Comparing antibody variants against a Thermaceae HD domain-containing protein

The target is an HD domain-containing protein from Thermaceae: MGRLRGRLRRLLRALLAQEAPDDAFALRFLEGEERELYLAMDPRDRAHGVRVARRLLKAYPEAPGYAVRAALLHDAGKAVRPYRTLERVLAGLFAPPLPPYPLRRGLLGAFQVRRHHPLYAAQRIRDPRVRALVLEHHAPKSLWGRRLHEADREE

The starting binder is an antibody Fv, with heavy-chain and light-chain variable domains: VH: QVQLVQSGAEVKKPGASVKVSCKASGYTFTKHDINWMRQAPGQGLEWMGWIFTYSGGATYADKFQGRVTFTLDTSISTAYMELSRLRSDDTAVYYCARDYSSSTPGLGYWGQGTLVTVSS VL: DVVMTQSPLSLPVTLGQPASISCRSSQSLLNVPGDNLLHWYLQKPGQSPQLLIYLVSNRLSGVPDRFSGSGSGTDFTLKISRVEAEDVGVYYCMQELEPPYTFGQGTKLEIK

A model of the two together, with the target as the first chain:
Amino acid sequence: MGRLRGRLRRLLRALLAQEAPDDAFALRFLEGEERELYLAMDPRDRAHGVRVARRLLKAYPEAPGYAVRAALLHDAGKAVRPYRTLERVLAGLFAPPLPPYPLRRGLLGAFQVRRHHPLYAAQRIRDPRVRALVLEHHAPKSLWGRRLHEADREE
Amino acid sequence: QVQLVQSGAEVKKPGASVKVSCKASGYTFTKHDINWMRQAPGQGLEWMGWIFTYSGGATYADKFQGRVTFTLDTSISTAYMELSRLRSDDTAVYYCARDYSSSTPGLGYWGQGTLVTVSS
Amino acid sequence: DVVMTQSPLSLPVTLGQPASISCRSSQSLLNVPGDNLLHWYLQKPGQSPQLLIYLVSNRLSGVPDRFSGSGSGTDFTLKISRVEAEDVGVYYCMQELEPPYTFGQGTKLEIK
């Protein structure tokens, strides 16, 4: 019952989300390929990344630049298959154990992205410090991985 | 042309403080952290800590915690390292450095070094 | 703290001959995605350190191809295939896996 309520809350937030991302803030930290990767995300994911980055910096002003960049980019793997809001919401309600490849279309692709987007993002990121944090942010193993996870969890 | 230019050599007495500056040019200062290292005469390199140039937040190696402070003046793209309660074994060349690029880790750009001599 | 141990600490080499420097870490430098956070620096006499090789084996732009790096986990090697006079200085390995970032003791390369 609590898992359904939490999932329904995420569903309602996604359907009602109209927040424009603060791209000017994000782009203060990003250059080159990282900038392109960030801008390829849909506006909801960019806004989420900015909120996570701001929360990280508020809690930990000593956060290294690469941790802030990881916060901004951690959902970039969702851009591999841009999916409609309804598909994303349905993927939040159902979590089949699909392999990361081959990439599928439609609802199966949405399930893949929900489960595997840290891997997809990590494959696009060159800085190994950023890549490590993005890959591990759901199950962190490092200090900054745990702090990024904490900031991300508040969403 | 990324450059880090440090302030000149200093001679100090034990118990005093020293403040070394590191002026950056050729890039957007707030996009790269500044690391501080030192090297005692004839010895190896020692990392002292770093400062995130956007936020001013700093991390210090435990050995220097409580004696070192990193600060910034972003209006002139300058980082500072202040070391207090100086001892003779603080005699060293102090370096600032930043990473090579946002995609290439490693300390790719170094200041020229600032010799701080602590003697009675 | 991760301890970085270099050997040899002094390396006299005949001009034109190969040189090899070993660096060992007290724990694996491999991060979760499988990158080894190990870098090599050269400090020429009277100069600041300069980055030669990042992430074990990647030469910085302008570094001659006679320099190569290898290794994984806890054991790393820097090789110079044919030593030239300009290679004189102190070589340092450095780990960037976790703070405090630490350097090896240095290997002084000299022409003999």

The site spans several helices and their adjoining loops. The heavy chain covers the area around target Phe29, Leu57 and Pro64, while the light chain lies against target Arg131 and Ala132. Both chains reach target Pro128 and Arg129. Residues are numbered sequentially along each chain, without an antibody numbering scheme.

However believable, the structures and binding effects here are all computed, and none is measured. Each design is compared with the template, meaning the best design so far.

The first design, heavy-chain Lys31Tyr in CDR-H1, is disfavored by the calculation. The lysine rests against target Arg28 and Glu31 and forms a salt bridge with the latter. Tyrosine cannot supply that positive charge, which may explain the result, but its placement is too uncertain to describe new contacts.

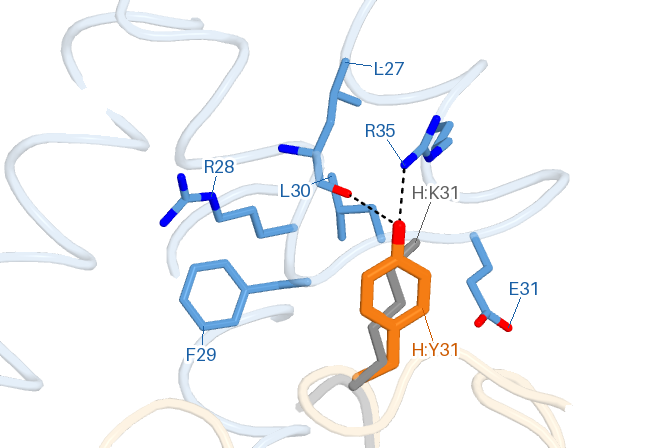
Heavy-chain Lys31Tyr near target Arg28, Glu31 and Arg35, with the old side chain in gray, the new one in orange and target residues in blue. Only one of the repeated predictions is pictured each time, with dashes for its possible hydrogen bonds; a bond that most other predictions lack is treated as absent in the text.

Light-chain Pro33Ala in CDR-L1 is computed to be favorable and enters the template. Proline touches target Arg131, Ala132 and Leu135, and alanine keeps the Arg131 and Ala132 contacts. Next door, light-chain Val32 gains packing against target Ala132 and Glu136, and heavy-chain Asp33 now meets target Pro64. Removing the rigid ring may let the loop settle more comfortably against the helix.

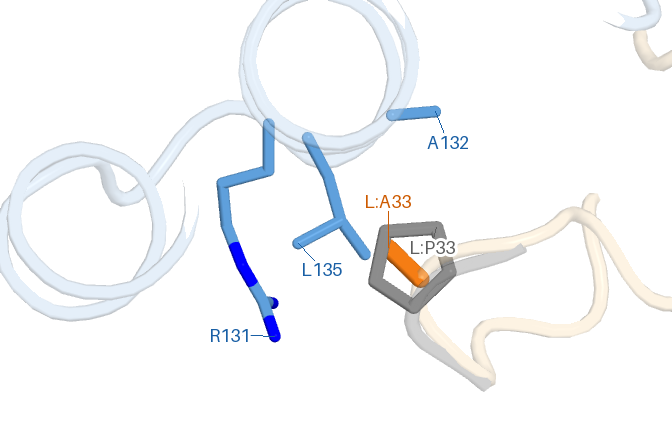
Light-chain Pro33Ala beside target Arg131, Ala132 and Leu135.

Heavy-chain Trp50Gly in CDR-H2 comes out about neutral and is not kept. The tryptophan lies against target Pro64, whereas glycine makes no lasting contact. Losing so large a side chain at no clear cost suggests that this packing contributes little.

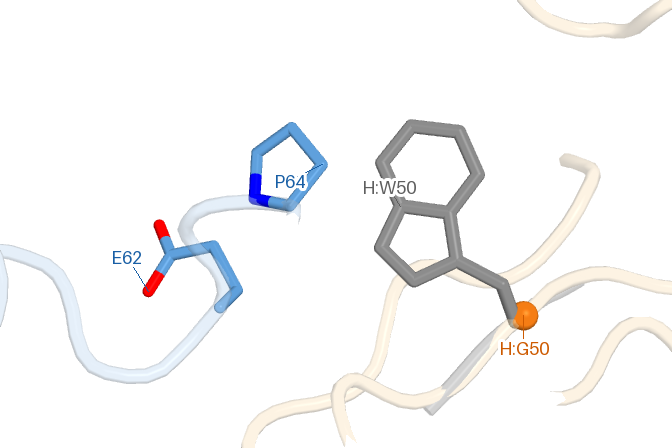
Heavy-chain Trp50Gly with target Glu62 and Pro64.

Pairing heavy-chain Ser102Gln in CDR-H3 with light-chain Glu96Asp in CDR-L3 makes little difference to the calculation, so the template stays. Serine uses its backbone to hydrogen-bond to target Arg69. Glutamine instead bonds to the backbone of target Phe29 and Glu31 and leans on Glu31 and Arg69. On the light chain, the shorter aspartate loses the salt bridge to target Arg129. Heavy-chain Asp33 also loses its contact with target Pro64, while a close approach of like charges between heavy-chain Lys31 and target Arg35 disappears. Gains and losses may cancel, or each may be small.

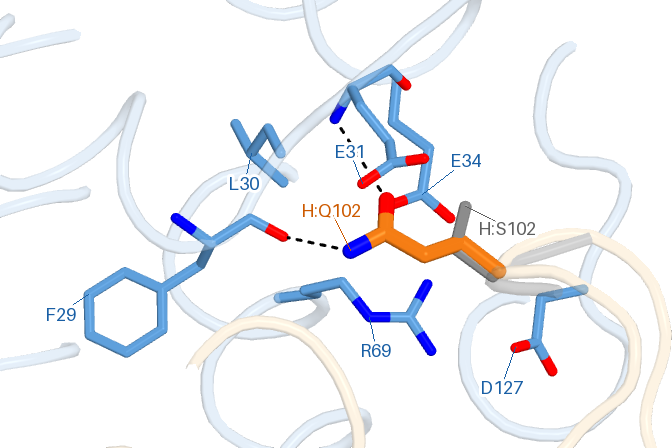
Heavy-chain Ser102Gln among target Phe29, Glu31 and Arg69.

Heavy-chain Asp33Glu in CDR-H1 together with light-chain Asn31His in CDR-L1 is strongly disfavored. Glutamate preserves the hydrogen bond to the backbone of target Gly65 but gives up the packing against Pro64. Histidine stays against target Ala132 but lacks asparagine's hydrogen bond to the Pro128 backbone. Those losses seem to outweigh a new contact between heavy-chain Tyr54 and target Arg28, though neither swap can be blamed alone.

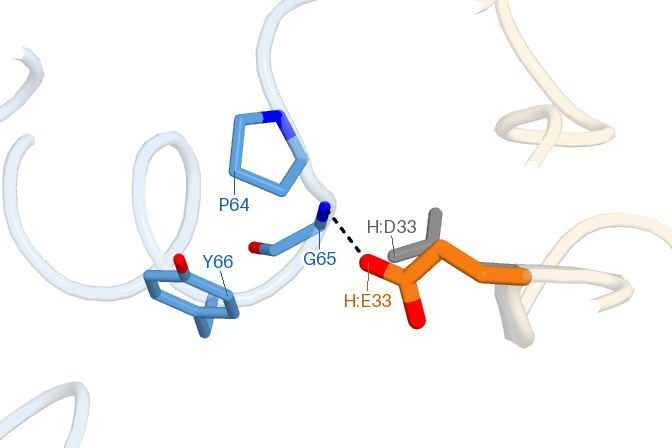
Heavy-chain Asp33Glu next to target Pro64, Gly65 and Tyr66.

In CDR-H2, heavy-chain Gly57Asp is computed to be highly unfavorable. Glycine only grazes target Pro61 and Glu62, and the aspartate cannot be placed reliably. Crowding against this target loop and repulsion from Glu62 are both plausible causes.

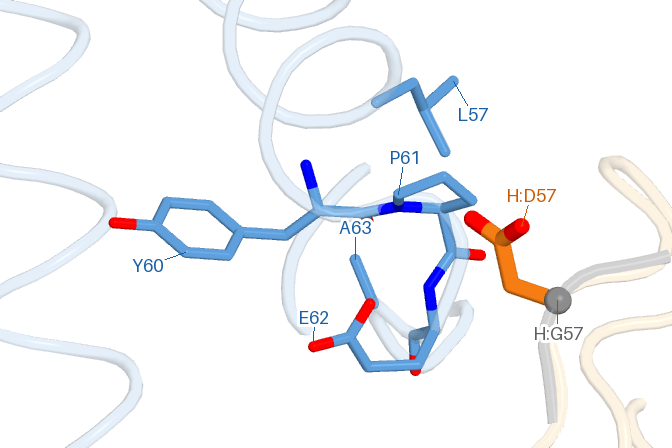
Heavy-chain Gly57Asp superimposed on the earlier design's pose, near target Pro61, Glu62 and Ala63.

The next design combines heavy-chain Phe52Leu in CDR-H2 with light-chain Val32Tyr in CDR-L1, and the calculation strongly disfavors it. Phenylalanine reaches target Phe29, Leu57, Pro64, Gly65 and Val68, while leucine sits along the loop at Glu62, Ala63 and Pro64. Tyrosine keeps valine's contacts with target Glu136 and Lys141 but trades Ala132 for Leu135. Elsewhere, heavy-chain Asp99 loses its salt bridge to target Arg129, and heavy-chain Asp33 comes off Pro64. The pair of swaps may therefore disturb how the whole antibody sits.

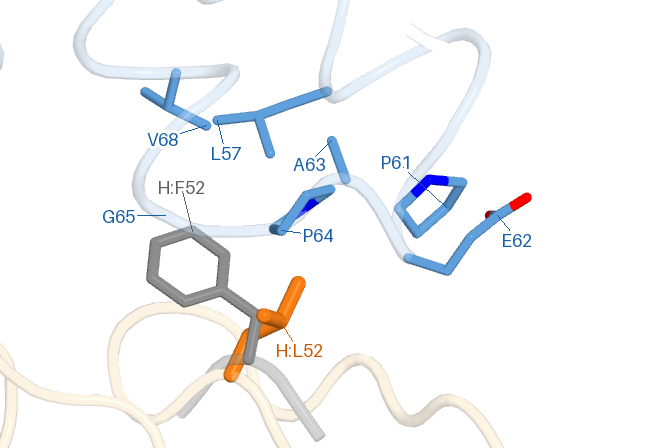
Heavy-chain Phe52Leu with target Leu57, Pro61 through Gly65, and Val68.

At the same positions, heavy-chain Phe52Ala with light-chain Val32Ile is favored by the calculation, and both swaps join the template. Alanine gives up phenylalanine's hydrophobic contacts and merely brushes target Pro61, Glu62 and Ala63. Isoleucine keeps valine's contacts with target Ala132 and Glu136 but not Lys141. The contacts do not explain the gain, and it cannot be assigned to either swap.

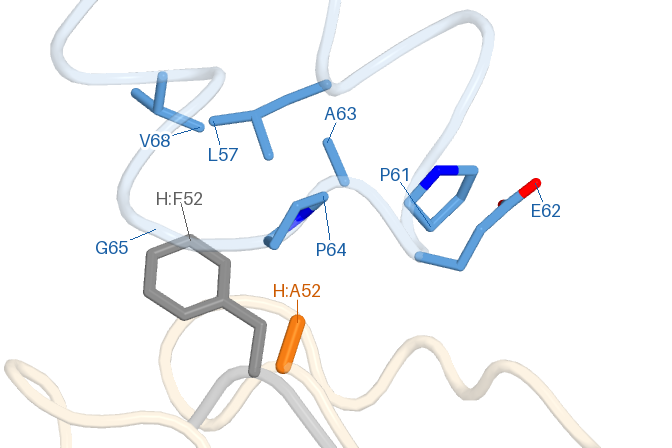
Heavy-chain Phe52Ala with target Leu57, Pro61 through Gly65, and Val68.

Heavy-chain Asp33Tyr plus light-chain Ala33Ile is computed to be unfavorable. Tyrosine lies against target Pro64 and Tyr66 but drops aspartate's hydrogen bond to the Gly65 backbone, which heavy-chain Tyr54 now bonds to instead. Isoleucine adds target Pro128 and Leu135 to alanine's contacts. The extra packing brings no net benefit, perhaps because the aspartate's bond matters or because one of these positions has little room for bulk.

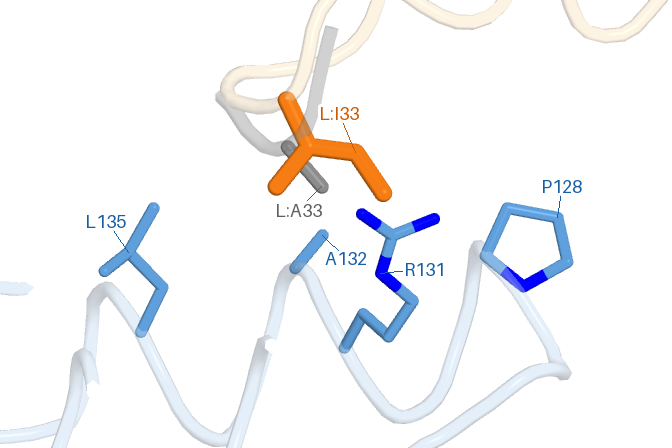
Light-chain Ala33Ile beside target Pro128, Arg131, Ala132 and Leu135.

With heavy-chain Gly57Asn, the computed effect is unfavorable. Asparagine presses against target Pro61 and Glu62, which glycine hardly reaches. Since this neutral side chain also loses ground, charge is unlikely to be the whole explanation for the aspartate result. The position may need glycine's small size or backbone freedom.

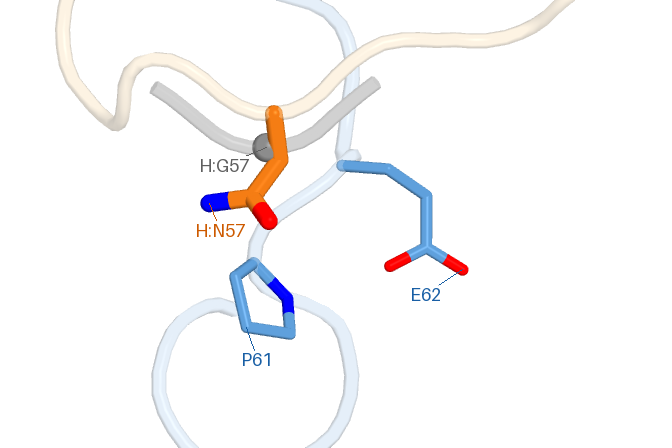
Heavy-chain Gly57Asn next to target Pro61 and Glu62.

Light-chain Glu96Asn leaves the prediction essentially unchanged and is not carried forward. The salt bridge to target Arg129 dwindles to a glancing contact, and heavy-chain Lys31 loses its bridge to target Glu31. Neither pairing appears essential, so lost charge alone may not account for the earlier heavy-chain Lys31Tyr result.

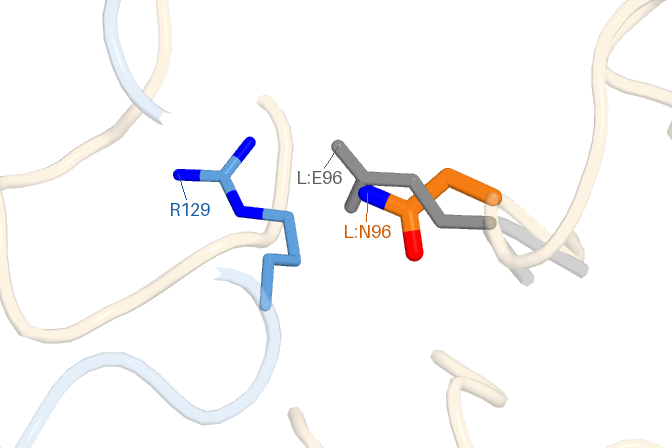
Light-chain Glu96Asn with target Arg129.

Heavy-chain Trp50Leu is computed to be roughly neutral, and the template keeps tryptophan. In this template the tryptophan both touches target Pro64 and hydrogen-bonds to the Glu62 backbone. Leucine holds no stable contact, so, like glycine, it suggests that these interactions are dispensable.

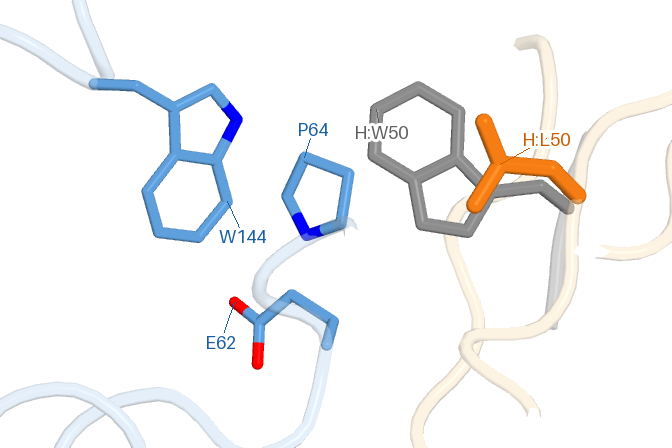
Heavy-chain Trp50Leu among target Glu62, Pro64 and Trp144.

Light-chain Asp35Asn in CDR-L1 is neither favored nor disfavored, so aspartate stays. Both side chains rest on target Pro128, and the salt bridge to Arg131 becomes a hydrogen bond. A neutral polar partner apparently serves this arginine about as well as a charged one.

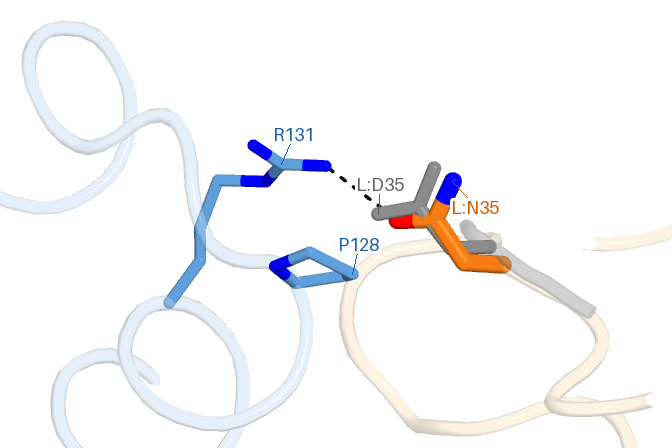
Light-chain Asp35Asn beside target Pro128 and Arg131.

Heavy-chain Ala52Asn is favored by the calculation and becomes part of the template. Where alanine only skims the target loop from Pro61 to Ala63, asparagine hydrogen-bonds to the Ala63 backbone. This swap is made alone, so the gain belongs to it, probably because a short amide suits the loop's available backbone groups.

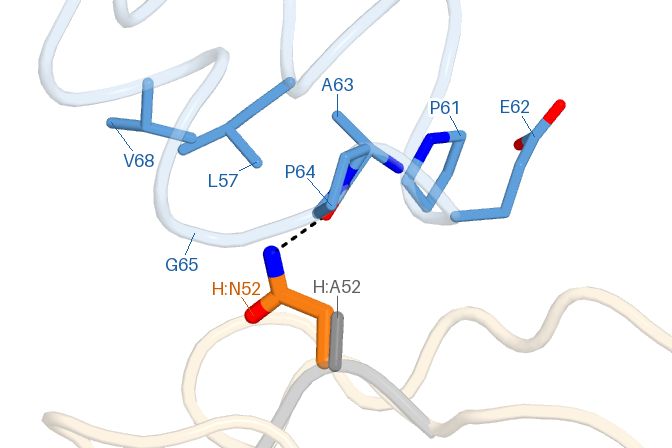
Heavy-chain Ala52Asn with target Leu57, Pro61 through Gly65, and Val68.

Light-chain Asn31Phe is computed to be strongly unfavorable. The ring contacts target Pro128 and Ala132 but cannot make asparagine's hydrogen bond to the Pro128 backbone, and light-chain Ala33 loses its packing against target Arg131. The design with histidine here lacks the same bond, which suggests that it is an important anchor.

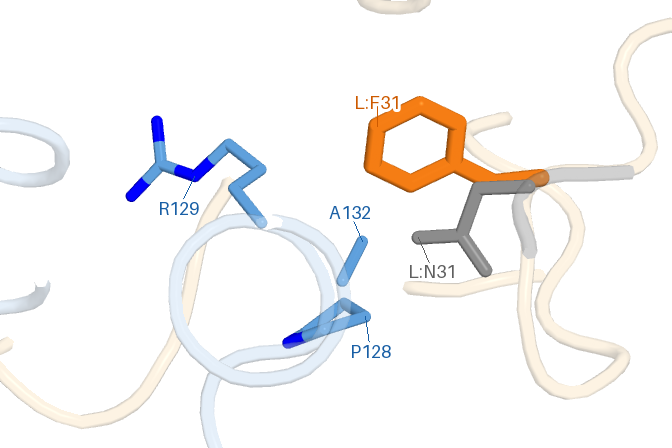
Light-chain Asn31Phe near target Pro128, Arg129 and Ala132.

The best design overall carries heavy-chain Phe52Asn with light-chain Val32Ile and Pro33Ala. The calculation strongly favors it over the start, and its interface is predicted with confidence.

Its sequence is: VH: QVQLVQSGAEVKKPGASVKVSCKASGYTFTKHDINWMRQAPGQGLEWMGWINTYSGGATYADKFQGRVTFTLDTSISTAYMELSRLRSDDTAVYYCARDYSSSTPGLGYWGQGTLVTVSS VL: DVVMTQSPLSLPVTLGQPASISCRSSQSLLNIAGDNLLHWYLQKPGQSPQLLIYLVSNRLSGVPDRFSGSGSGTDFTLKISRVEAEDVGVYYCMQELEPPYTFGQGTKLEIK

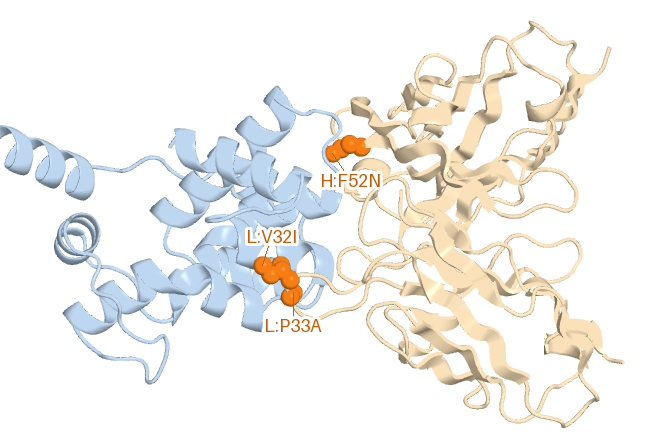
The whole final complex, with the target in pale blue, the binder in pale orange and the side chains that differ from the start as orange spheres.

For this target, the predictions favor short polar side chains that hydrogen-bond to its backbone. The clearest cases are light-chain Asn31 at target Pro128 and heavy-chain Asn52 at target Ala63. Heavy-chain Asp33 at target Gly65 fits the pattern, although it is changed only in paired swaps. Against the target helix around Ala132, alanine is preferred to proline at light-chain position 33, while light-chain Ile32 is supported only as part of a pair. The modelled interface also includes heavy-chain Tyr54 against target Phe25, Phe29 and Leu57, heavy-chain Asp99 paired with target Arg129, and heavy-chain Pro105 against target Pro128, none of which is varied here.

Heavy-chain Trp50 and light-chain Asp35 and Glu96 tolerate the replacements tried. The predictions argue against aspartate or asparagine in place of heavy-chain Gly57, against aromatic rings at position 31 of either antibody chain, and against giving up the anchoring backbone hydrogen bonds in exchange for more packing.